A protein surface that mixes hydrocarbon with polar and charged groups poses an awkward chemical problem: a binder gains by covering the greasy parts, but pays for every polar group it strips of water and leaves without a partner. The site here was such a surface, formed by helices, loops and a little strand on a PTS EIIA type-2 domain-containing protein from Spirochaetales.

The target sequence was: MINFETILKPSCAAVRVAAANKDEALEATVRLLASGGKVSDPAKLLEDIRAREKLSSTGIGEGVAVPHALCEAIPETVLAVLRLAEPVDFGAIDGSPVDLIFMMAGPRGETTLHLKLLSKLARLLHDEEFRKAARAAPDGDALARLLFERD

The starting design, a 66-residue minibinder that met the site with two helices, was: SNLKYKLFIMKMAEIFLEALLLILGDQAALNEGYEFIKKVLRQMGVSEEDVERIIELMKEVVRAHQ

Predicted complex (target, then binder):
Amino acid sequence: MINFETILKPSCAAVRVAAANKDEALEATVRLLASGGKVSDPAKLLEDIRAREKLSSTGIGEGVAVPHALCEAIPETVLAVLRLAEPVDFGAIDGSPVDLIFMMAGPRGETTLHLKLLSKLARLLHDEEFRKAARAAPDGDALARLLFERD
Amino acid sequence: SNLKYKLFIMKMAEIFLEALLLILGDQAALNEGYEFIKKVLRQMGVSEEDVERIIELMKEVVRAHQ
Repeated sequence: MINFETILKPSCAAVRVAAANKDEALEATVRLLASGGKVSDPAKLLEDIRAREKLSSTGIGEGVAVPHALCEAIPETVLAVLRLAEPVDFGAIDGSPVDLIFMMAGPRGETTLHLKLLSKLARLLHDEEFRKAARAAPDGDALARLLFERD
Repeated sequence: SNLKYKLFIMKMAEIFLEALLLILGDQAALNEGYEFIKKVLRQMGVSEEDVERIIELMKEVVRAHQ
């Protein structure tokens, strides 16, 4: 059974991140994900994330987005969690601007695992108390620990 | 409130369907995917009637791509 602790390094969680718009928010999140040392080609990952996001927004409502991609530059599934200093327009389904971003990337041979992890995230992100706690987290370590405890 | 909840579920269903369309040609993986999505929708409080409707719509789209 795969847990969030397996795919999220605490150093890949950050709060109060500045971004002026959706594109900057995606770039910042890719940089955060790449800082964990498992992204061999961050430019390729950003390209793949942007390509997926262009098909339809991953803003799922309540200020949350889940940008994701299957990418050859990623040898194993990884997650970054980012809270923006100010919410940005993400084209979310409910029209709300986004301040919580959960970016997941994984290799193309792990599509079923990718589905299962996105589904686990969906259940957690649906919980209002989780979203409230994520918005109250004082730093990235606290944000990561919140995911580990709620897994 | 209730509308925002439904929009959340609709968007997640779209994202799940995307993943299913990436495993066309693997019926075992598709079947496992449907069962997992049903489980998650139930955990999110979706009624059994709506779970079945959502899954049948997904299967219809998948069949149209095969």

None of these binders was made or assayed; all structures and binding effects were predicted. Each mutant was built from, and compared with, the best design so far, which we will call the incumbent.

## Mutant 1: I15→R and L22→Y

We begin on the binder's first helix, where I15 lay against the target's H68 and L22 against its T111. Together, I15→R and L22→Y were predicted to be highly detrimental to binding. The mutant could not be placed reliably on the target, so no contacts explained the loss. Crowding by the larger side chains was one possibility, but neither could be blamed alone.

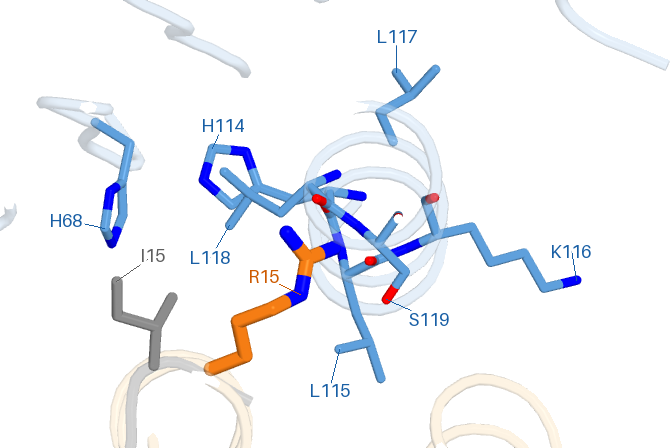
I15→R overlaid on the earlier design's pose, with the old side chain gray, the new one orange, and target residues including H68, L115 and L118 blue. In every panel, a dashed line is a polar contact in that particular model; a bond that most other predictions lack is treated as absent in the text.

## Mutant 2: A19→Q

One turn along from position 15, the binder's small A19 touched the target's L115. With A19→Q, the binder was predicted to grip far better, and this mutant became the incumbent. Glutamine kept L115 and also reached the target's L118. Its tip is polar, but its stem is hydrocarbon, and the longer side chain probably filled space that alanine had left empty.

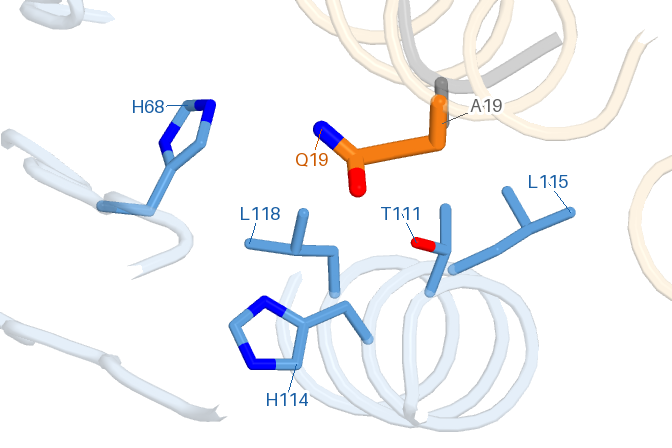
A19→Q among target residues H68, T111, H114, L115 and L118.

## Mutant 3: F8→D

The binder's F8 rested on the target's I60, A122, L125 and H126. The computed consequence of F8→D was greatly weakened binding. No dependable bound structure emerged. Presumably a short, charged side chain was a poor substitute for an aromatic ring on this largely nonpolar patch.

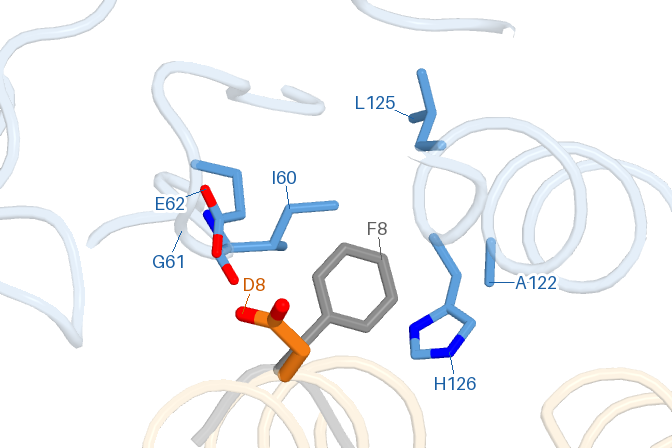
F8→D superimposed on the earlier pose, near target residues I60, A122, L125 and H126.

## Mutant 4: F16→Y

F16→Y added a hydroxyl to a binder ring that contacted the target's L115 and S119. The mutation was expected to lower affinity sharply. Tyrosine retained S119 but lost L115, suggesting that making room for the hydroxyl shifted the ring off the leucine.

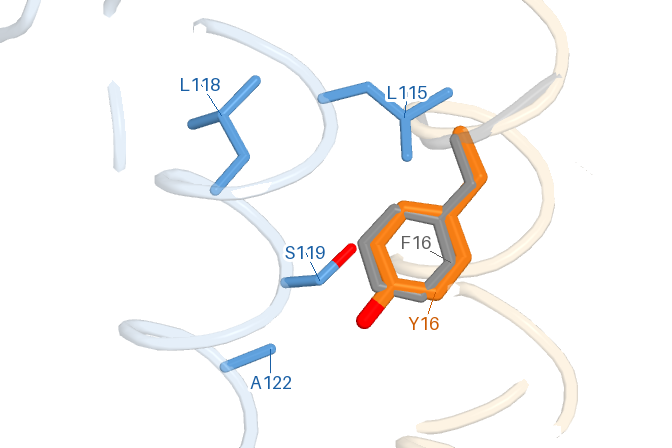
F16→Y with target residues L115, L118, S119 and A122.

## Mutant 5: K4→R

Near the start of the binder, K4 only grazed the target's E62. Modelled binding after K4→R was on par with the incumbent's, and the mutation was not kept. Arginine formed a salt bridge with the target's D94 and a hydrogen bond with its S96. Those bonds may merely have repaid the cost of displacing water and immobilizing a flexible side chain.

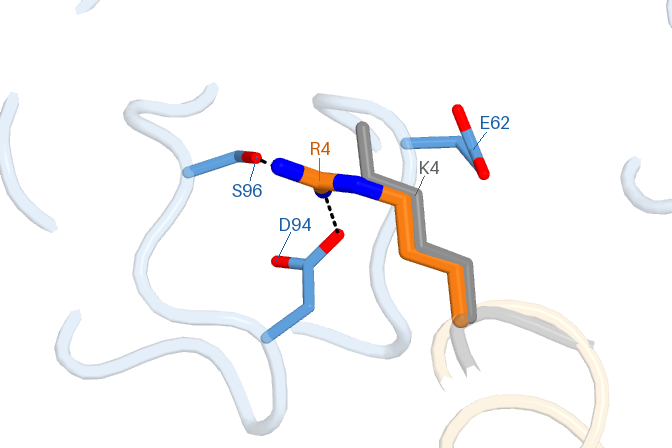
K4→R beside target residues E62, D94 and S96.

## Mutant 6: I37→R

Now to the binder's second helix, where I37 leaned on the target's L115. Relative to the incumbent, I37→R was predicted to be severely detrimental to binding. The bound arrangement was left uncertain, but a plausible cause was a long, charged group forced against a leucine that several binder side chains already surrounded.

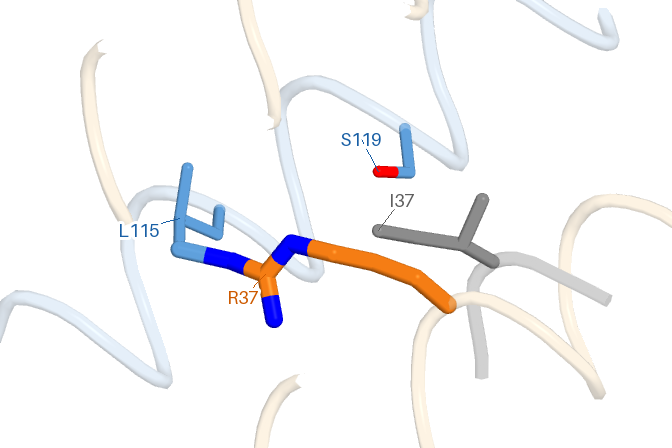
I37→R with target residues L115 and S119.

## Mutant 7: Q43→E

Farther along that helix, Q43 lay alongside the target's R123. With Q43→E, the modelled binder held on about as well as before, so the incumbent stayed. Glutamate preserved the contact and added a salt bridge to R123. As at position 4, competition from water may have left the new ion pair with little net value.

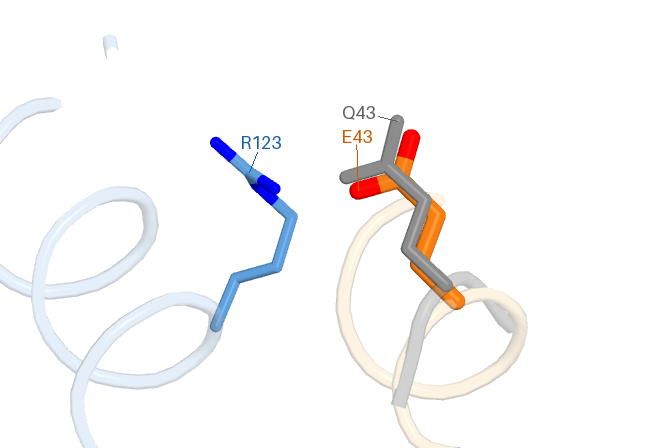
Q43→E next to target residue R123.

## Mutant 8: K11→W and I23→T

The binder's K11 hydrogen-bonded to the backbone of the target's S57 and lay across its I60 and I93, while the binder's I23 touched the target's T111. The predicted result of K11→W with I23→T was much weaker binding. There was no trustworthy pose to inspect. The loss of lysine's amino group, the bulk of tryptophan or the smaller, more polar threonine could each have contributed.

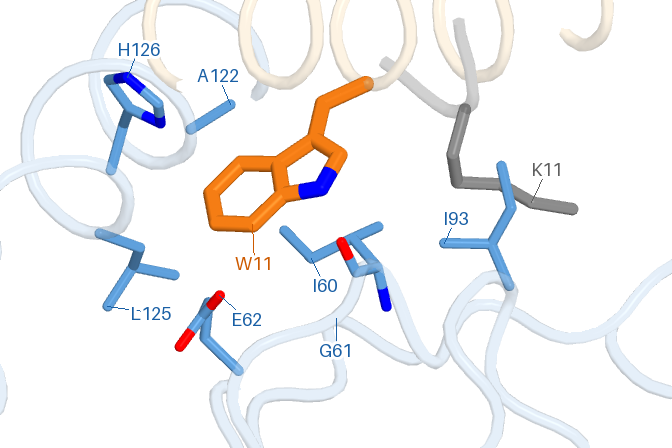
K11→W with target residues including I60, E62 and I93.

## Mutant 9: F8→L

F8→L put an aliphatic side chain in place of the binder ring that covered the target's I60, A122, L125 and H126. It was expected to reduce affinity greatly. Leucine still met I60 and H126, but no longer A122 or L125. Taken with F8→D, this suggested that the position needed the ring's breadth as well as its nonpolar character.

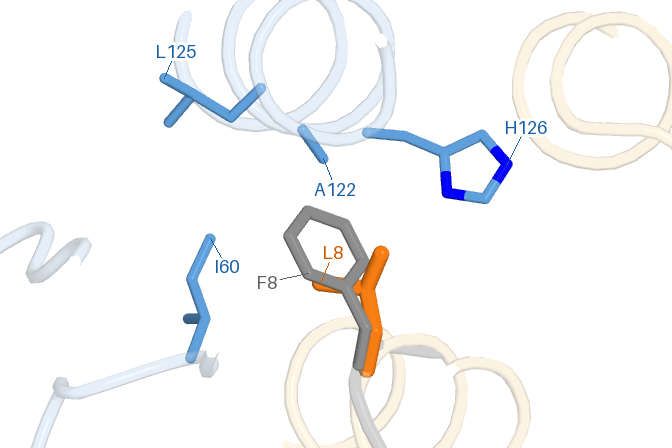
F8→L against target residues I60, A122, L125 and H126.

## Mutant 10: L7→Y and Q19→A

In the binder, L7 contacted the target's I93 and D94, and Q19 the target's L115 and L118. Predicted binding after L7→Y and Q19→A was far worse than the incumbent's, and the complex could not be modelled with confidence. Returning to alanine undid a large earlier gain, which could account for much of the drop. The effect of tyrosine alone remained unknown.

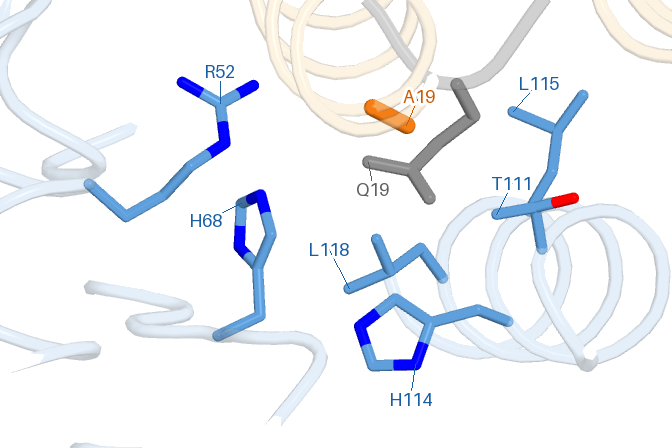
Q19→A with target residues including H68, L115 and L118.

## Mutant 11: M12→Q and E32→F

The binder's M12 sat against the target's I60 and A122, and the binder's E32 formed a salt bridge with the target's K116. M12→Q with E32→F was computed to be strongly detrimental to binding. No reliable geometry was available to show why. One mutation made a nonpolar contact more polar and the other removed a charge, and their effects could not be separated.

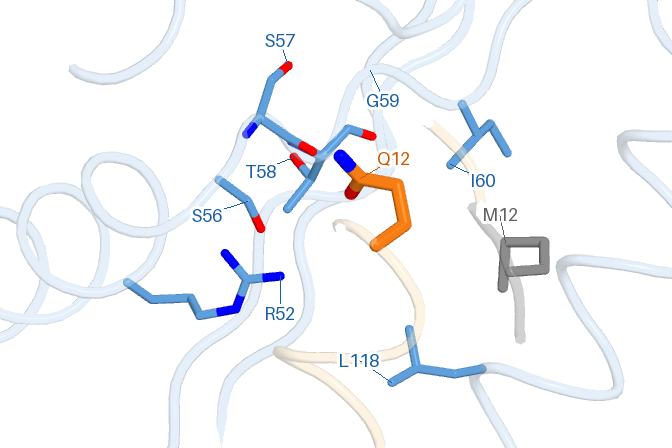
M12→Q overlaid on the earlier pose, with target residues including S57, I60 and L118.

## Mutant 12: Y5→S

The ring of the binder's Y5 rested against the target's H126. With Y5→S, the binder was predicted to grip better, and the mutant became the incumbent. Serine made a hydrogen bond to H126. Its short side chain may have placed a hydroxyl where the histidine could use it, whereas tyrosine held its hydroxyl much farther from the backbone.

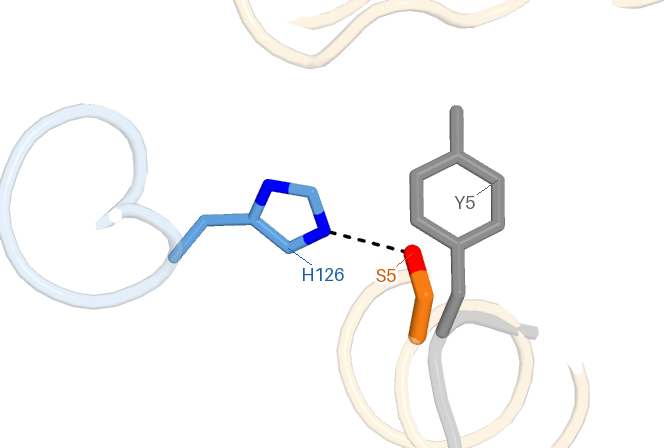
Y5→S beside target residue H126.

## Mutant 13: I23→M and F36→I

At this stage the binder's I23 touched the target's T111, and the binder's F36 the target's K116. The computed consequence of I23→M with F36→I was strengthened binding, and both were carried forward. Methionine spread across the target's T111, T112 and L115, while isoleucine kept K116.

Other binder residues adjusted too. E32 gave up K116, salt bridge included, for T112, and V40 gained contact with the target's R123 as M44 lost it. Methionine's reach offered an attractive explanation, but the credit belonged to the pair.

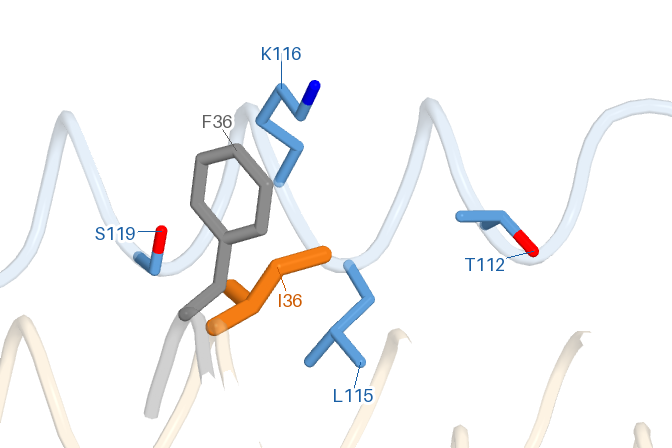
F36→I with target residues T112, L115, K116 and S119.

## Mutant 14: A29→S

On the binder's second helix, A29 just brushed the target's T112. A29→S was expected to leave affinity essentially intact, and it was not retained. Serine's contact was equally slight, as might be expected at the rim of an interface. The binder's I36 picked up the target's L115, without evident benefit.

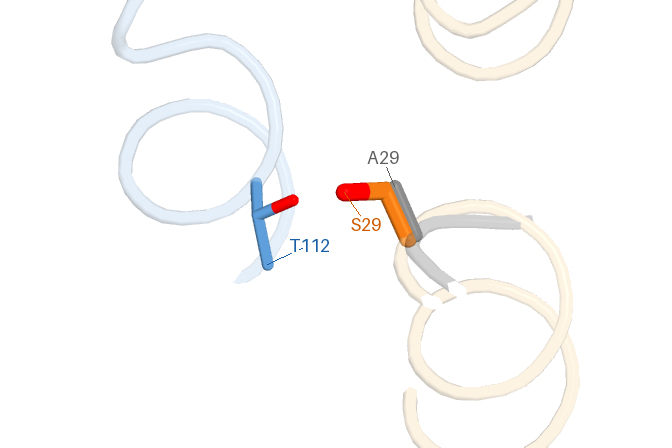
A29→S near target residue T112.

## Mutant 15: I15→H and M23→T

The binder's I15 lay on the target's H68, and the binder's M23 on the target's T111, T112 and L115. Modelled binding after I15→H and M23→T was worse than the incumbent's. Histidine kept H68, touched the target's T58 and hydrogen-bonded to its R52, but threonine lost L115 and only skimmed T111 and T112. Lost packing may have outweighed the new contacts, although histidine could have carried a cost of its own.

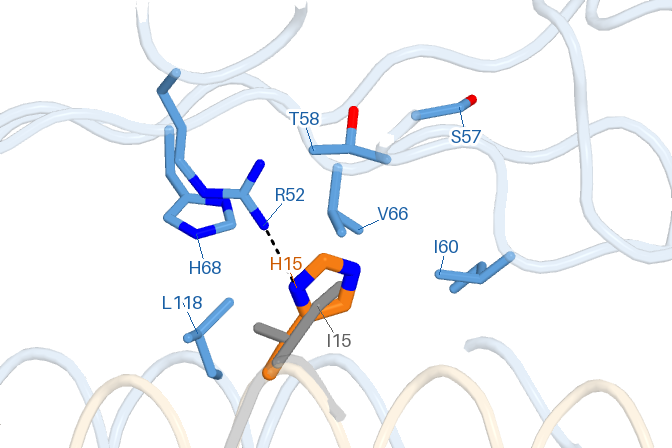
I15→H with target residues including R52, T58 and H68.

## Mutant 16: K11→V

K11→V shortened the binder side chain that crossed the target's I60 and I93 and bonded to the backbone of its S57. Relative to the incumbent, it was predicted to be detrimental to binding. Valine kept both isoleucines but could not make the hydrogen bond. That loss was the likely cause, and contacts gained elsewhere, including a restored salt bridge from the binder's E32 to the target's K116, did not compensate.

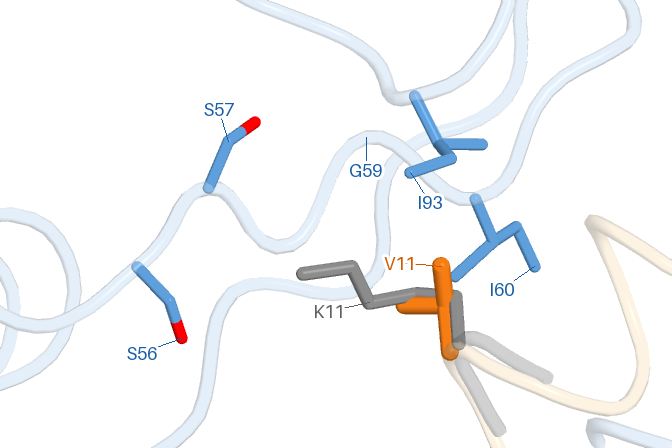
K11→V with target residues S56, S57, G59, I60 and I93.

## What the target wanted

The best design overall was mutant 13, which carried Y5→S, A19→Q, I23→M and F36→I. It had a confidently modelled interface and was predicted to bind far better than the start.

Its sequence was: SNLKSKLFIMKMAEIFLEQLLLMLGDQAALNEGYEIIKKVLRQMGVSEEDVERIIELMKEVVRAHQ

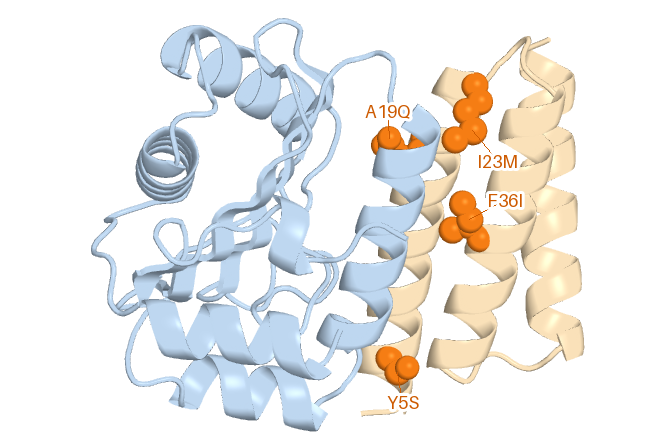
The whole final complex, with the target pale blue, the binder pale orange, and the side chains that differ from the start as orange spheres.

The predictions favored a binder whose first helix covered the target's nonpolar patches closely. That meant phenylalanine at position 8 over the target's I60, A122 and L125, with phenylalanine at 16 and glutamine at 19 against its L115 and L118. Isoleucine at 37 supported this from the second helix, and methionine at 23 with isoleucine at 36 was favored as a pair. The preferred polar contacts were lysine at 11 to the target's S57 backbone and serine at 5 to its H126. Added salt bridges from positions 4 and 43 brought no clear predicted gain.

The predictions disfavored aspartate or even leucine at 8, tyrosine at 16, alanine at 19, arginine at 37 and valine at 11. They also leaned toward keeping the binder's nonpolar L7, M12, I15 and L22 and avoiding threonine at 23, though that evidence came only from double mutants.